# Side-chain choices in a minibinder against a DinB-like protein

The target was a DinB-like domain-containing protein from Acidobacteriota.

Target sequence: MNPPAAAGGTGRIAMKYETIDEIYAGNEKARVRLKEVVATLPDETATALPEGEKWTVAQIVEHISMVDEGAMRICARLLRKAQEAGQAHDGKVVISDNFMQKGAEIAAIKIQAPDIVQPTGTKSIADSLAKLDEISVKLESMRDLFKSVDGTELKFPHPFFGDISAHEWLTLKGGHERRHTKQIENVLAKIK

Starting binder sequence: LKDYYNLNELILFVQIQKEEDGKIYSYYMFLTPEDDAINVKIVEDNGIKIVEVKLHDDDGVESETMDYEDFKEKFGVN

This is the structural model for those sequences.
Amino acid sequence: MNPPAAAGGTGRIAMKYETIDEIYAGNEKARVRLKEVVATLPDETATALPEGEKWTVAQIVEHISMVDEGAMRICARLLRKAQEAGQAHDGKVVISDNFMQKGAEIAAIKIQAPDIVQPTGTKSIADSLAKLDEISVKLESMRDLFKSVDGTELKFPHPFFGDISAHEWLTLKGGHERRHTKQIENVLAKIK
Amino acid sequence: LKDYYNLNELILFVQIQKEEDGKIYSYYMFLTPEDDAINVKIVEDNGIKIVEVKLHDDDGVESETMDYEDFKEKFGVN
Repeated sequence: MNPPAAAGGTGRIAMKYETIDEIYAGNEKARVRLKEVVATLPDETATALPEGEKWTVAQIVEHISMVDEGAMRICARLLRKAQEAGQAHDGKVVISDNFMQKGAEIAAIKIQAPDIVQPTGTKSIADSLAKLDEISVKLESMRDLFKSVDGTELKFPHPFFGDISAHEWLTLKGGHERRHTKQIENVLAKIK
Repeated sequence: LKDYYNLNELILFVQIQKEEDGKIYSYYMFLTPEDDAINVKIVEDNGIKIVEVKLHDDDGVESETMDYEDFKEKFGVN
């Protein structure tokens, strides 16, 4: 197992990866865990809303799929712009100190559902996992591009992290999924 | 802002809330169909909510600050 560089932190959101393959492997591990937790849940469990929760497990998985799509689109945009600018790269990952600090801060924050919009609640877990698989295929097609094009210089704004790079967006995608998988585990513990 | 979106029709993919110094900070991000970012920051202090909305596109950033009732009306929030 590849230990995270975790002096003072859990590393759940922000991981100090050194290679593109490491980010992909970390994200794969997160997906395997998500599927282990949710893939075989009965419908009544997937749609239950225990006291104190605002989202069902099905809604949380739907949310994960939407974020995964957004992160993929952002990474594609950043790499495409860098490629058009002729910005070559040797594939070495750069994760900023700001990203590590902000990631550690989020790991300590309790997840709360937003009041301003909600997942539709119309997607089954199976449908959301299928969407996640489609996005994973697209991200896999981008692996070589991540290794050859500079994903460290151009940024896309995150409201909490600030402007972060394609490497950081790709890392964040897996961390977001891990965080919500833990949320799902907590919700499932309340369904008894 | 030159465009107001119905946020219920966009992809919400960032949602973080924290409390600091007696205030509640909420951060949201939406992605438009054009892959531009709408960043929403809500600060609640003593029950009063002030909303900052930033639209980030290829040309730069536009920003507008409004009270929560204006935000709900302009952006389709219930």

All structures and changes in binding described here were predicted by computation, and none was measured.

## The binder's strands against the target

The first candidate carried I11L, in the binder's first strand, where I11 had rested against target M66. This variant had higher predicted affinity than the starting design and became the current lead. L11 kept M66 and also reached target E69, while binder Q17 picked up target Q112. Leucine branches farther from the backbone than isoleucine, which probably let it cover more of the target helix.

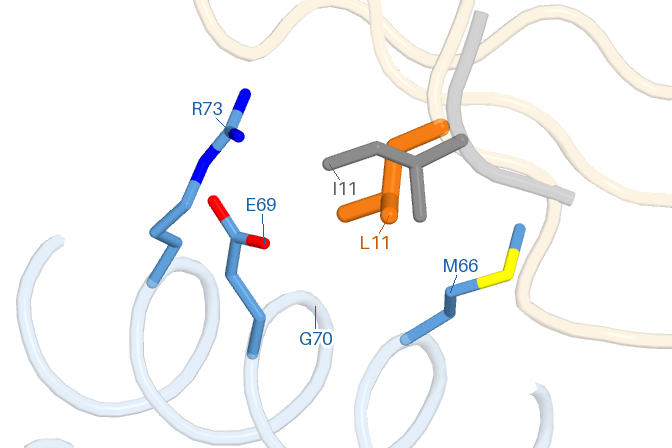
I11L beside target M66, E69, G70 and R73, with the old side chain gray, the new one orange and target residues blue. Only one of the repeated predictions is pictured each time, with dashes for its possible hydrogen bonds; only those that persist from model to model count as bonds in the text.

The next candidate was V14Y+A37E. In strand 1, V14 had touched target H158 and P159, and in strand 3, A37 had touched target F156. With both mutations introduced, the predicted verdict for binding was severe impairment, and they were dropped. Y14 traded P159 for target H176, and E37 added target P157, but the salt bridges from binder K18 to target E105 and from binder D36 to target R77 disappeared. Larger side chains may have crowded this target loop, although neither mutation could be blamed separately.

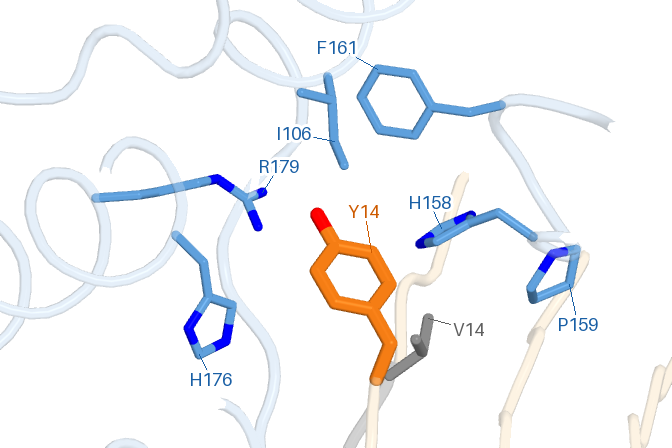
V14Y with nearby target residues, including H158, P159 and H176.

Y27F removed the hydroxyl from a strand 2 tyrosine that lay against target P159 and F160. The variant was predicted to leave the binder about as able to bind as the current lead, so Y27 stayed. F27 had the same partners, suggesting that the ring made the contact and the hydroxyl mattered little.

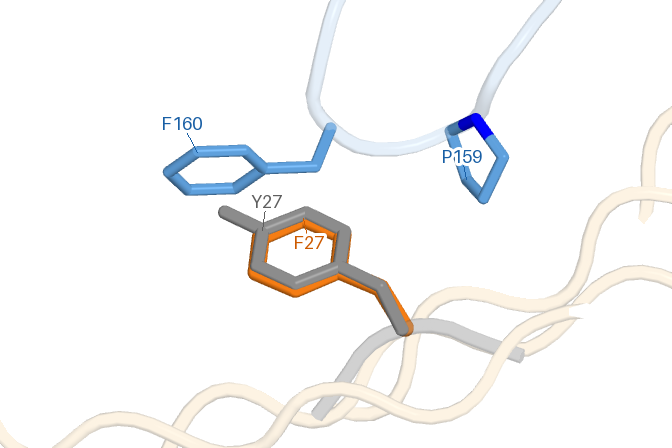
Y27F beside target P159 and F160.

## The helix surface around target R73

In L31A+D35Y, both mutations faced a target helix. L31, in strand 2, had touched target G70, R73 and F156. D35, in strand 3, had formed a salt bridge with target R73 and a hydrogen bond from its backbone to target R77. Predicted affinity was far lower than for the current lead, which stood. A31 had no lasting contact, Y35 replaced the salt bridge with a hydrogen bond, and the backbone of binder T32 lost its hydrogen bond to R73. Removing leucine's nonpolar surface and adding a large ring nearby could each have contributed.

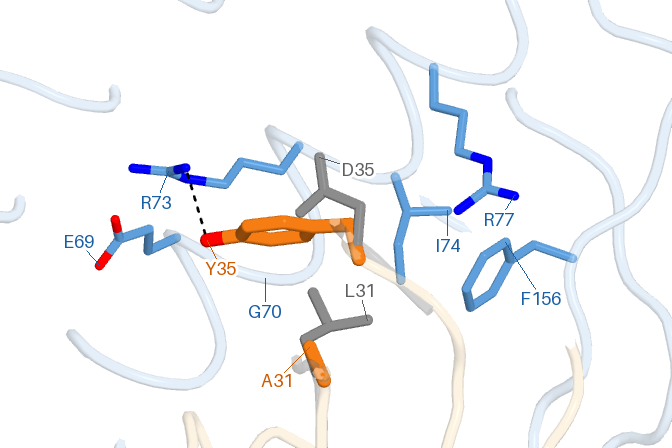
L31A+D35Y with target residues including G70, R73, R77 and F156.

D35W changed only the aspartate that had engaged target R73 and R77. The computed verdict on introducing it was impaired binding, and it was not kept. W35 lay against target G70 and R73 and retained the backbone bond to R77, but the salt bridge was gone, and binder L31 and T32 both lost their hold on R73. The bulky ring probably disturbed how that arginine met the neighboring binder residues.

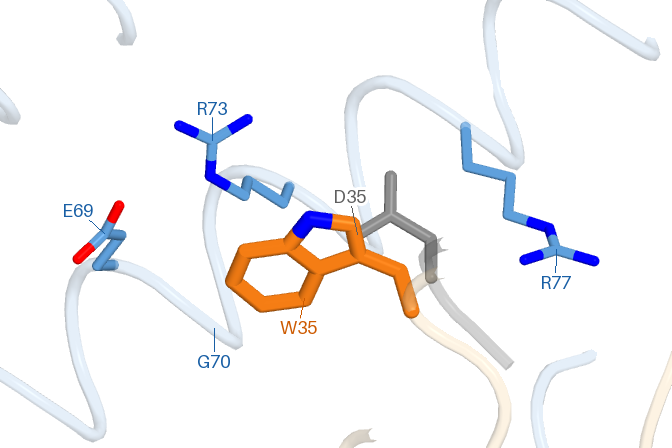
D35W beside target E69, G70, R73 and R77.

## The loop around target I116 and V117

I42R altered a strand 3 residue that had only grazed target I116. The variant was expected to leave the binder far less able to bind, and the current lead was retained. No reliable bound arrangement emerged, so contacts could not explain the result. One possibility was that isoleucine supported the binder's own fold in a way that a long, charged side chain could not.

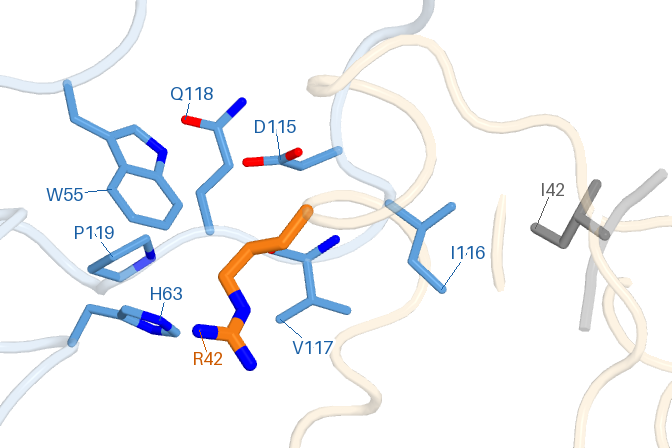
I42R laid onto the earlier design's pose, with target residues including D115, I116 and V117.

I16K+Y28H changed strands 1 and 2, where I16 had nestled against target I106 and F160 and Y28 had touched target I116. The pair had lower modelled affinity than the current lead and was set aside. K16 left its nonpolar partners for a salt bridge with target D115, while H28 still met I116. The binder shifted, separating its L11, L12 and F13 from target M66, V117 and V67, respectively. The new charge pair apparently did not repay the lost hydrophobic contact, though each mutation's share was unresolved.

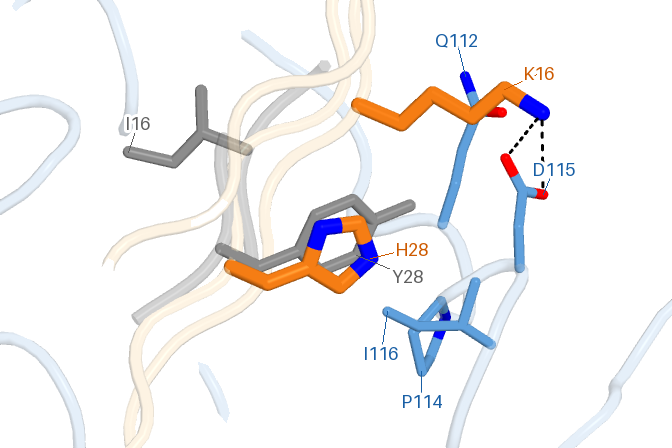
I16K+Y28H, with the old binder laid onto the new pose, beside target Q112, P114, D115 and I116.

L12Y+L31Y replaced two leucines. L12, in strand 1, had contacted target V117, and L31 had contacted target G70, R73 and F156. Once both tyrosines were introduced, the prediction was impaired binding, and neither was carried forward. Y12 spread across target H63, M66, V117 and Q118, and Y31 exchanged G70 for target I74. However, binder T32 lost its backbone bond to R73, and binder D35 sat less closely against that arginine. A wider footprint was not enough, perhaps because one or both rings displaced their neighbors.

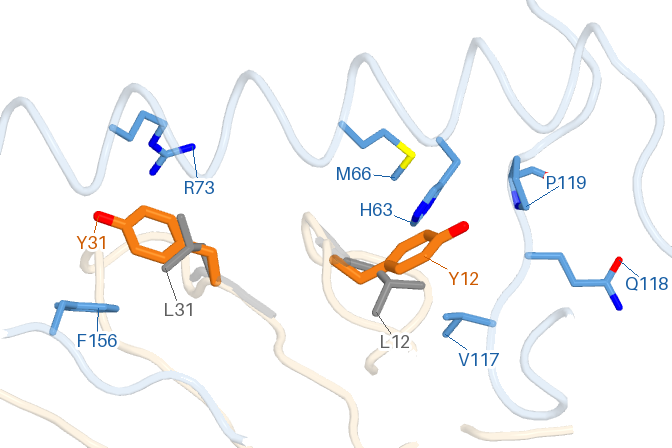
L12Y+L31Y with target residues including H63, M66, R73, V117 and F156.

D3K+L12G combined a mutation at a loop position that had no persistent target contact with removal of the side chain touching target V117. The variant was predicted to leave the binder better able to bind, and it became the current lead, with I11L retained. K3 still made no regular contact, and G12 only brushed target M66 and V117. Elsewhere, binder L31 reached target I74, the backbone of binder E34 bonded to target R77, and binder N39 bonded to the backbone of target P157. Less bulk at position 12 may have let the sheet settle more favorably, but an effect of the charge reversal could not be excluded.

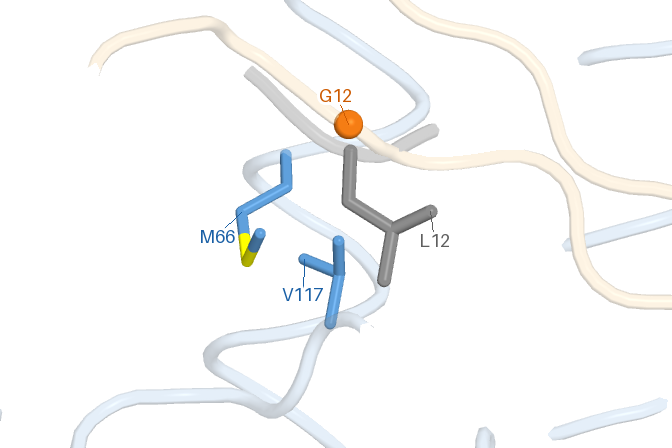
L12G beside target M66 and V117.

## The target's loops and adjoining helix face

N39I+H56Y acted on strands 3 and 4. N39 had touched target P159 and hydrogen-bonded to the backbone of target P157, while H56 had leaned on P157. Computed affinity was similar to that of the current lead, which stayed in place. I39 contacted both prolines without the hydrogen bond, and Y56 kept P157. Binder K18 lost target I109 and F160, and binder Y27 also lost F160. The added nonpolar contact may have roughly balanced these losses.

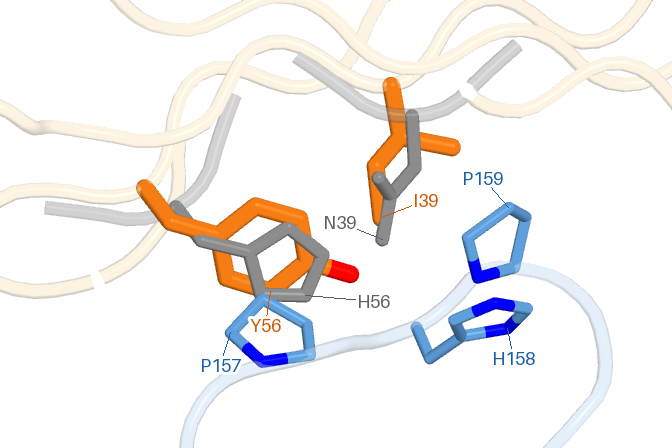
N39I+H56Y beside target P157, H158 and P159.

F13Y added a hydroxyl to a strand 1 ring that had sat against target V67 and G70. With it introduced, the modelled verdict for binding was impairment, so it was discarded. Y13 kept only V67, and binder V14 lost target P159, although binder K49 gained a salt bridge with target D115. A longer side chain with a polar tip probably fitted poorly in this close, largely nonpolar site.

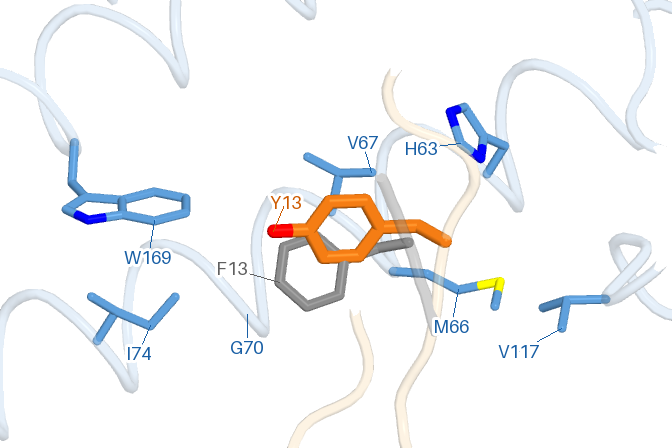
F13Y with target residues including V67, G70, I74 and W169.

D35P+V77M replaced the aspartate paired with target R73 and a loop valine that had touched target I116. The variant was expected to leave the binder about as able to bind as before, and it was not adopted. P35 lay against target R73 and R77 and kept its backbone bond, while binder M77 still met I116. Binder Y28 and K49 gained polar contacts with target D115, and binder E34 lost its bond to R77. The salt bridge at position 35 thus seemed dispensable, unless the gains had masked its loss.

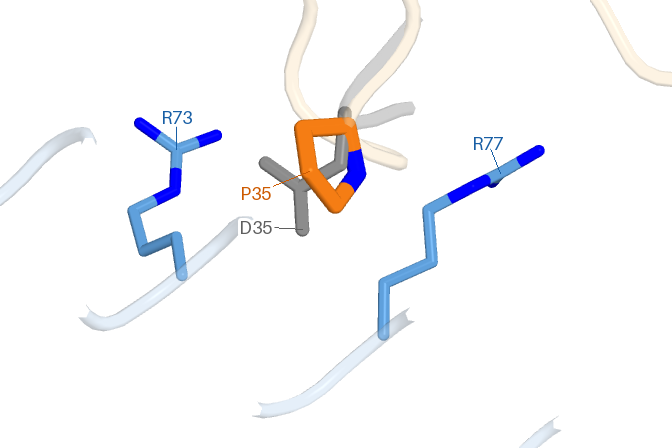
D35P beside target R73 and R77.

F13V+D35V put valine in place of both the ring on target V67 and G70 and the aspartate at target R73 and R77. This variant had higher predicted affinity than the current lead and replaced it. V13 preserved the ring's contacts with less bulk. V35 gave up the salt bridge but touched target R73, I74, R77 and F156 and kept the backbone bond, while binder L31 lost R73. A compact hydrophobic residue plausibly suited I74, F156 and the aliphatic stems of the arginines, but neither valine was tested alone.

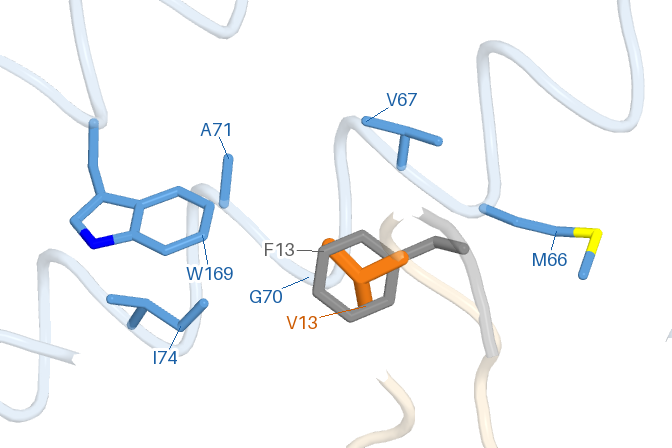
F13V with target residues including V67, G70, A71 and W169.

L31E placed an acid where leucine now contacted target G70, I74 and F156. On its introduction, the predicted verdict was a large impairment of binding, and L31 was kept. E31 formed a salt bridge with target R73 but abandoned the leucine's partners. Binder V35 also lost R73 and I74, and binder N39 lost its bond to target P157. The charge probably broke up a hydrophobic cluster worth more than the new ion pair.

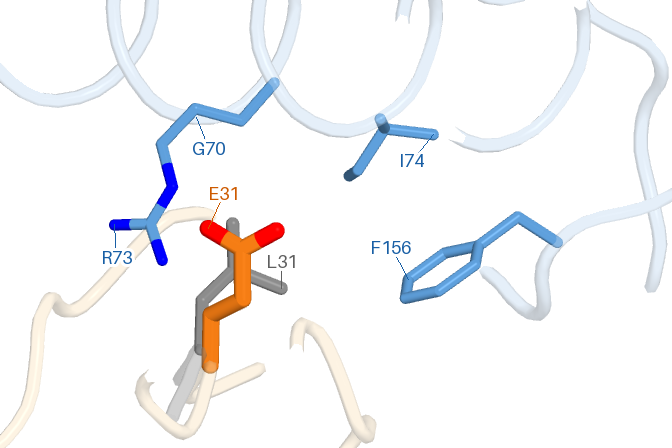
L31E beside target G70, R73, I74 and F156.

A37I enlarged the strand 3 alanine that had rested on target F156. The variant was predicted to leave the binder much less able to bind, and it was dropped. I37 touched both F156 and target P157, but binder M29 and L31 lost F156, and binder V35 lost target I74. The extra bulk likely held F156 away from its other partners, a reading also consistent with the earlier candidate containing A37E.

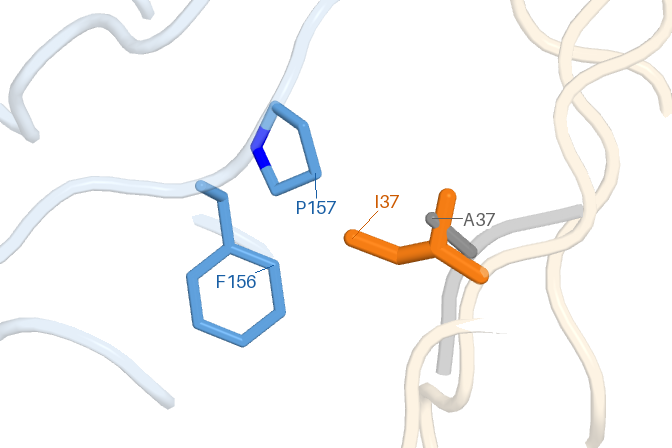
A37I beside target F156 and P157.

Q17E added a negative charge in strand 1, where glutamine had made only glancing contact with target I109, K110, Q112 and D115. Its computed affinity was similar to that of the current lead, and Q17 remained. E17 merely skimmed I109 and Q112, so the position was probably too peripheral for the charge to matter much.

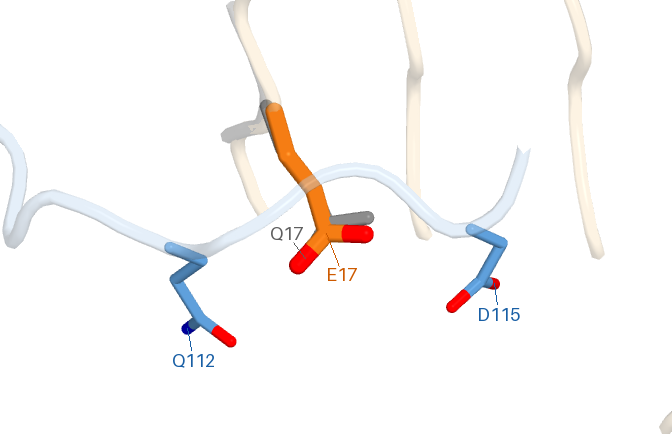
Q17E beside target Q112 and D115.

## The interface as a whole

The best design overall carried D3K+I11L+L12G+F13V+D35V. It was predicted to bind far better than the start, and its interface was modelled with confidence.

Final binder sequence: LKKYYNLNELLGVVQIQKEEDGKIYSYYMFLTPEVDAINVKIVEDNGIKIVEVKLHDDDGVESETMDYEDFKEKFGVN

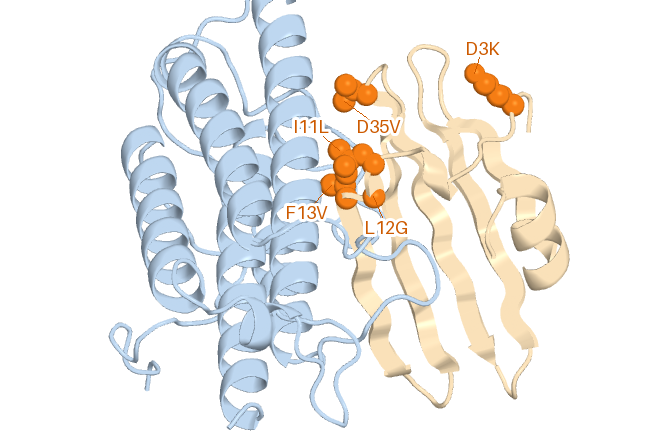
The final complex, with the target pale blue, the binder pale orange and side chains that differ from the start as orange spheres.

The predictions favored compact nonpolar side chains along the target helix: binder L11 on target M66 and E69, V13 on target V67 and G70, and L31 and V35 around target I74 and the nearby loop residue F156. They also favored very small residues at binder positions 37 and 12. The support for G12, V13 and V35 came only from paired mutations.

The preferred models covered the target's loops with hydrophobic and aromatic groups. Binder V14, I16, Y27 and M29 lay along target F156 to F160, with phenylalanine serving about equally at position 27, and binder Y28, F30, F71 and V77 gathered around target I116. Salt bridges ran from binder K18 to target E105 and from binder D36 and D58 to target R77, though none of these was tested directly.

The predictions disfavored extra bulk at binder position 37, tyrosine at 13, tryptophan at 35, glutamate at 31 and arginine at 42. Paired mutations also cast doubt on tyrosine at 12, 14, 31 or 35, alanine at 31, lysine at 16 and histidine at 28. Candidates that gained a salt bridge by giving up the hydrophobic contacts of position 16 or 31 were predicted to bind more weakly.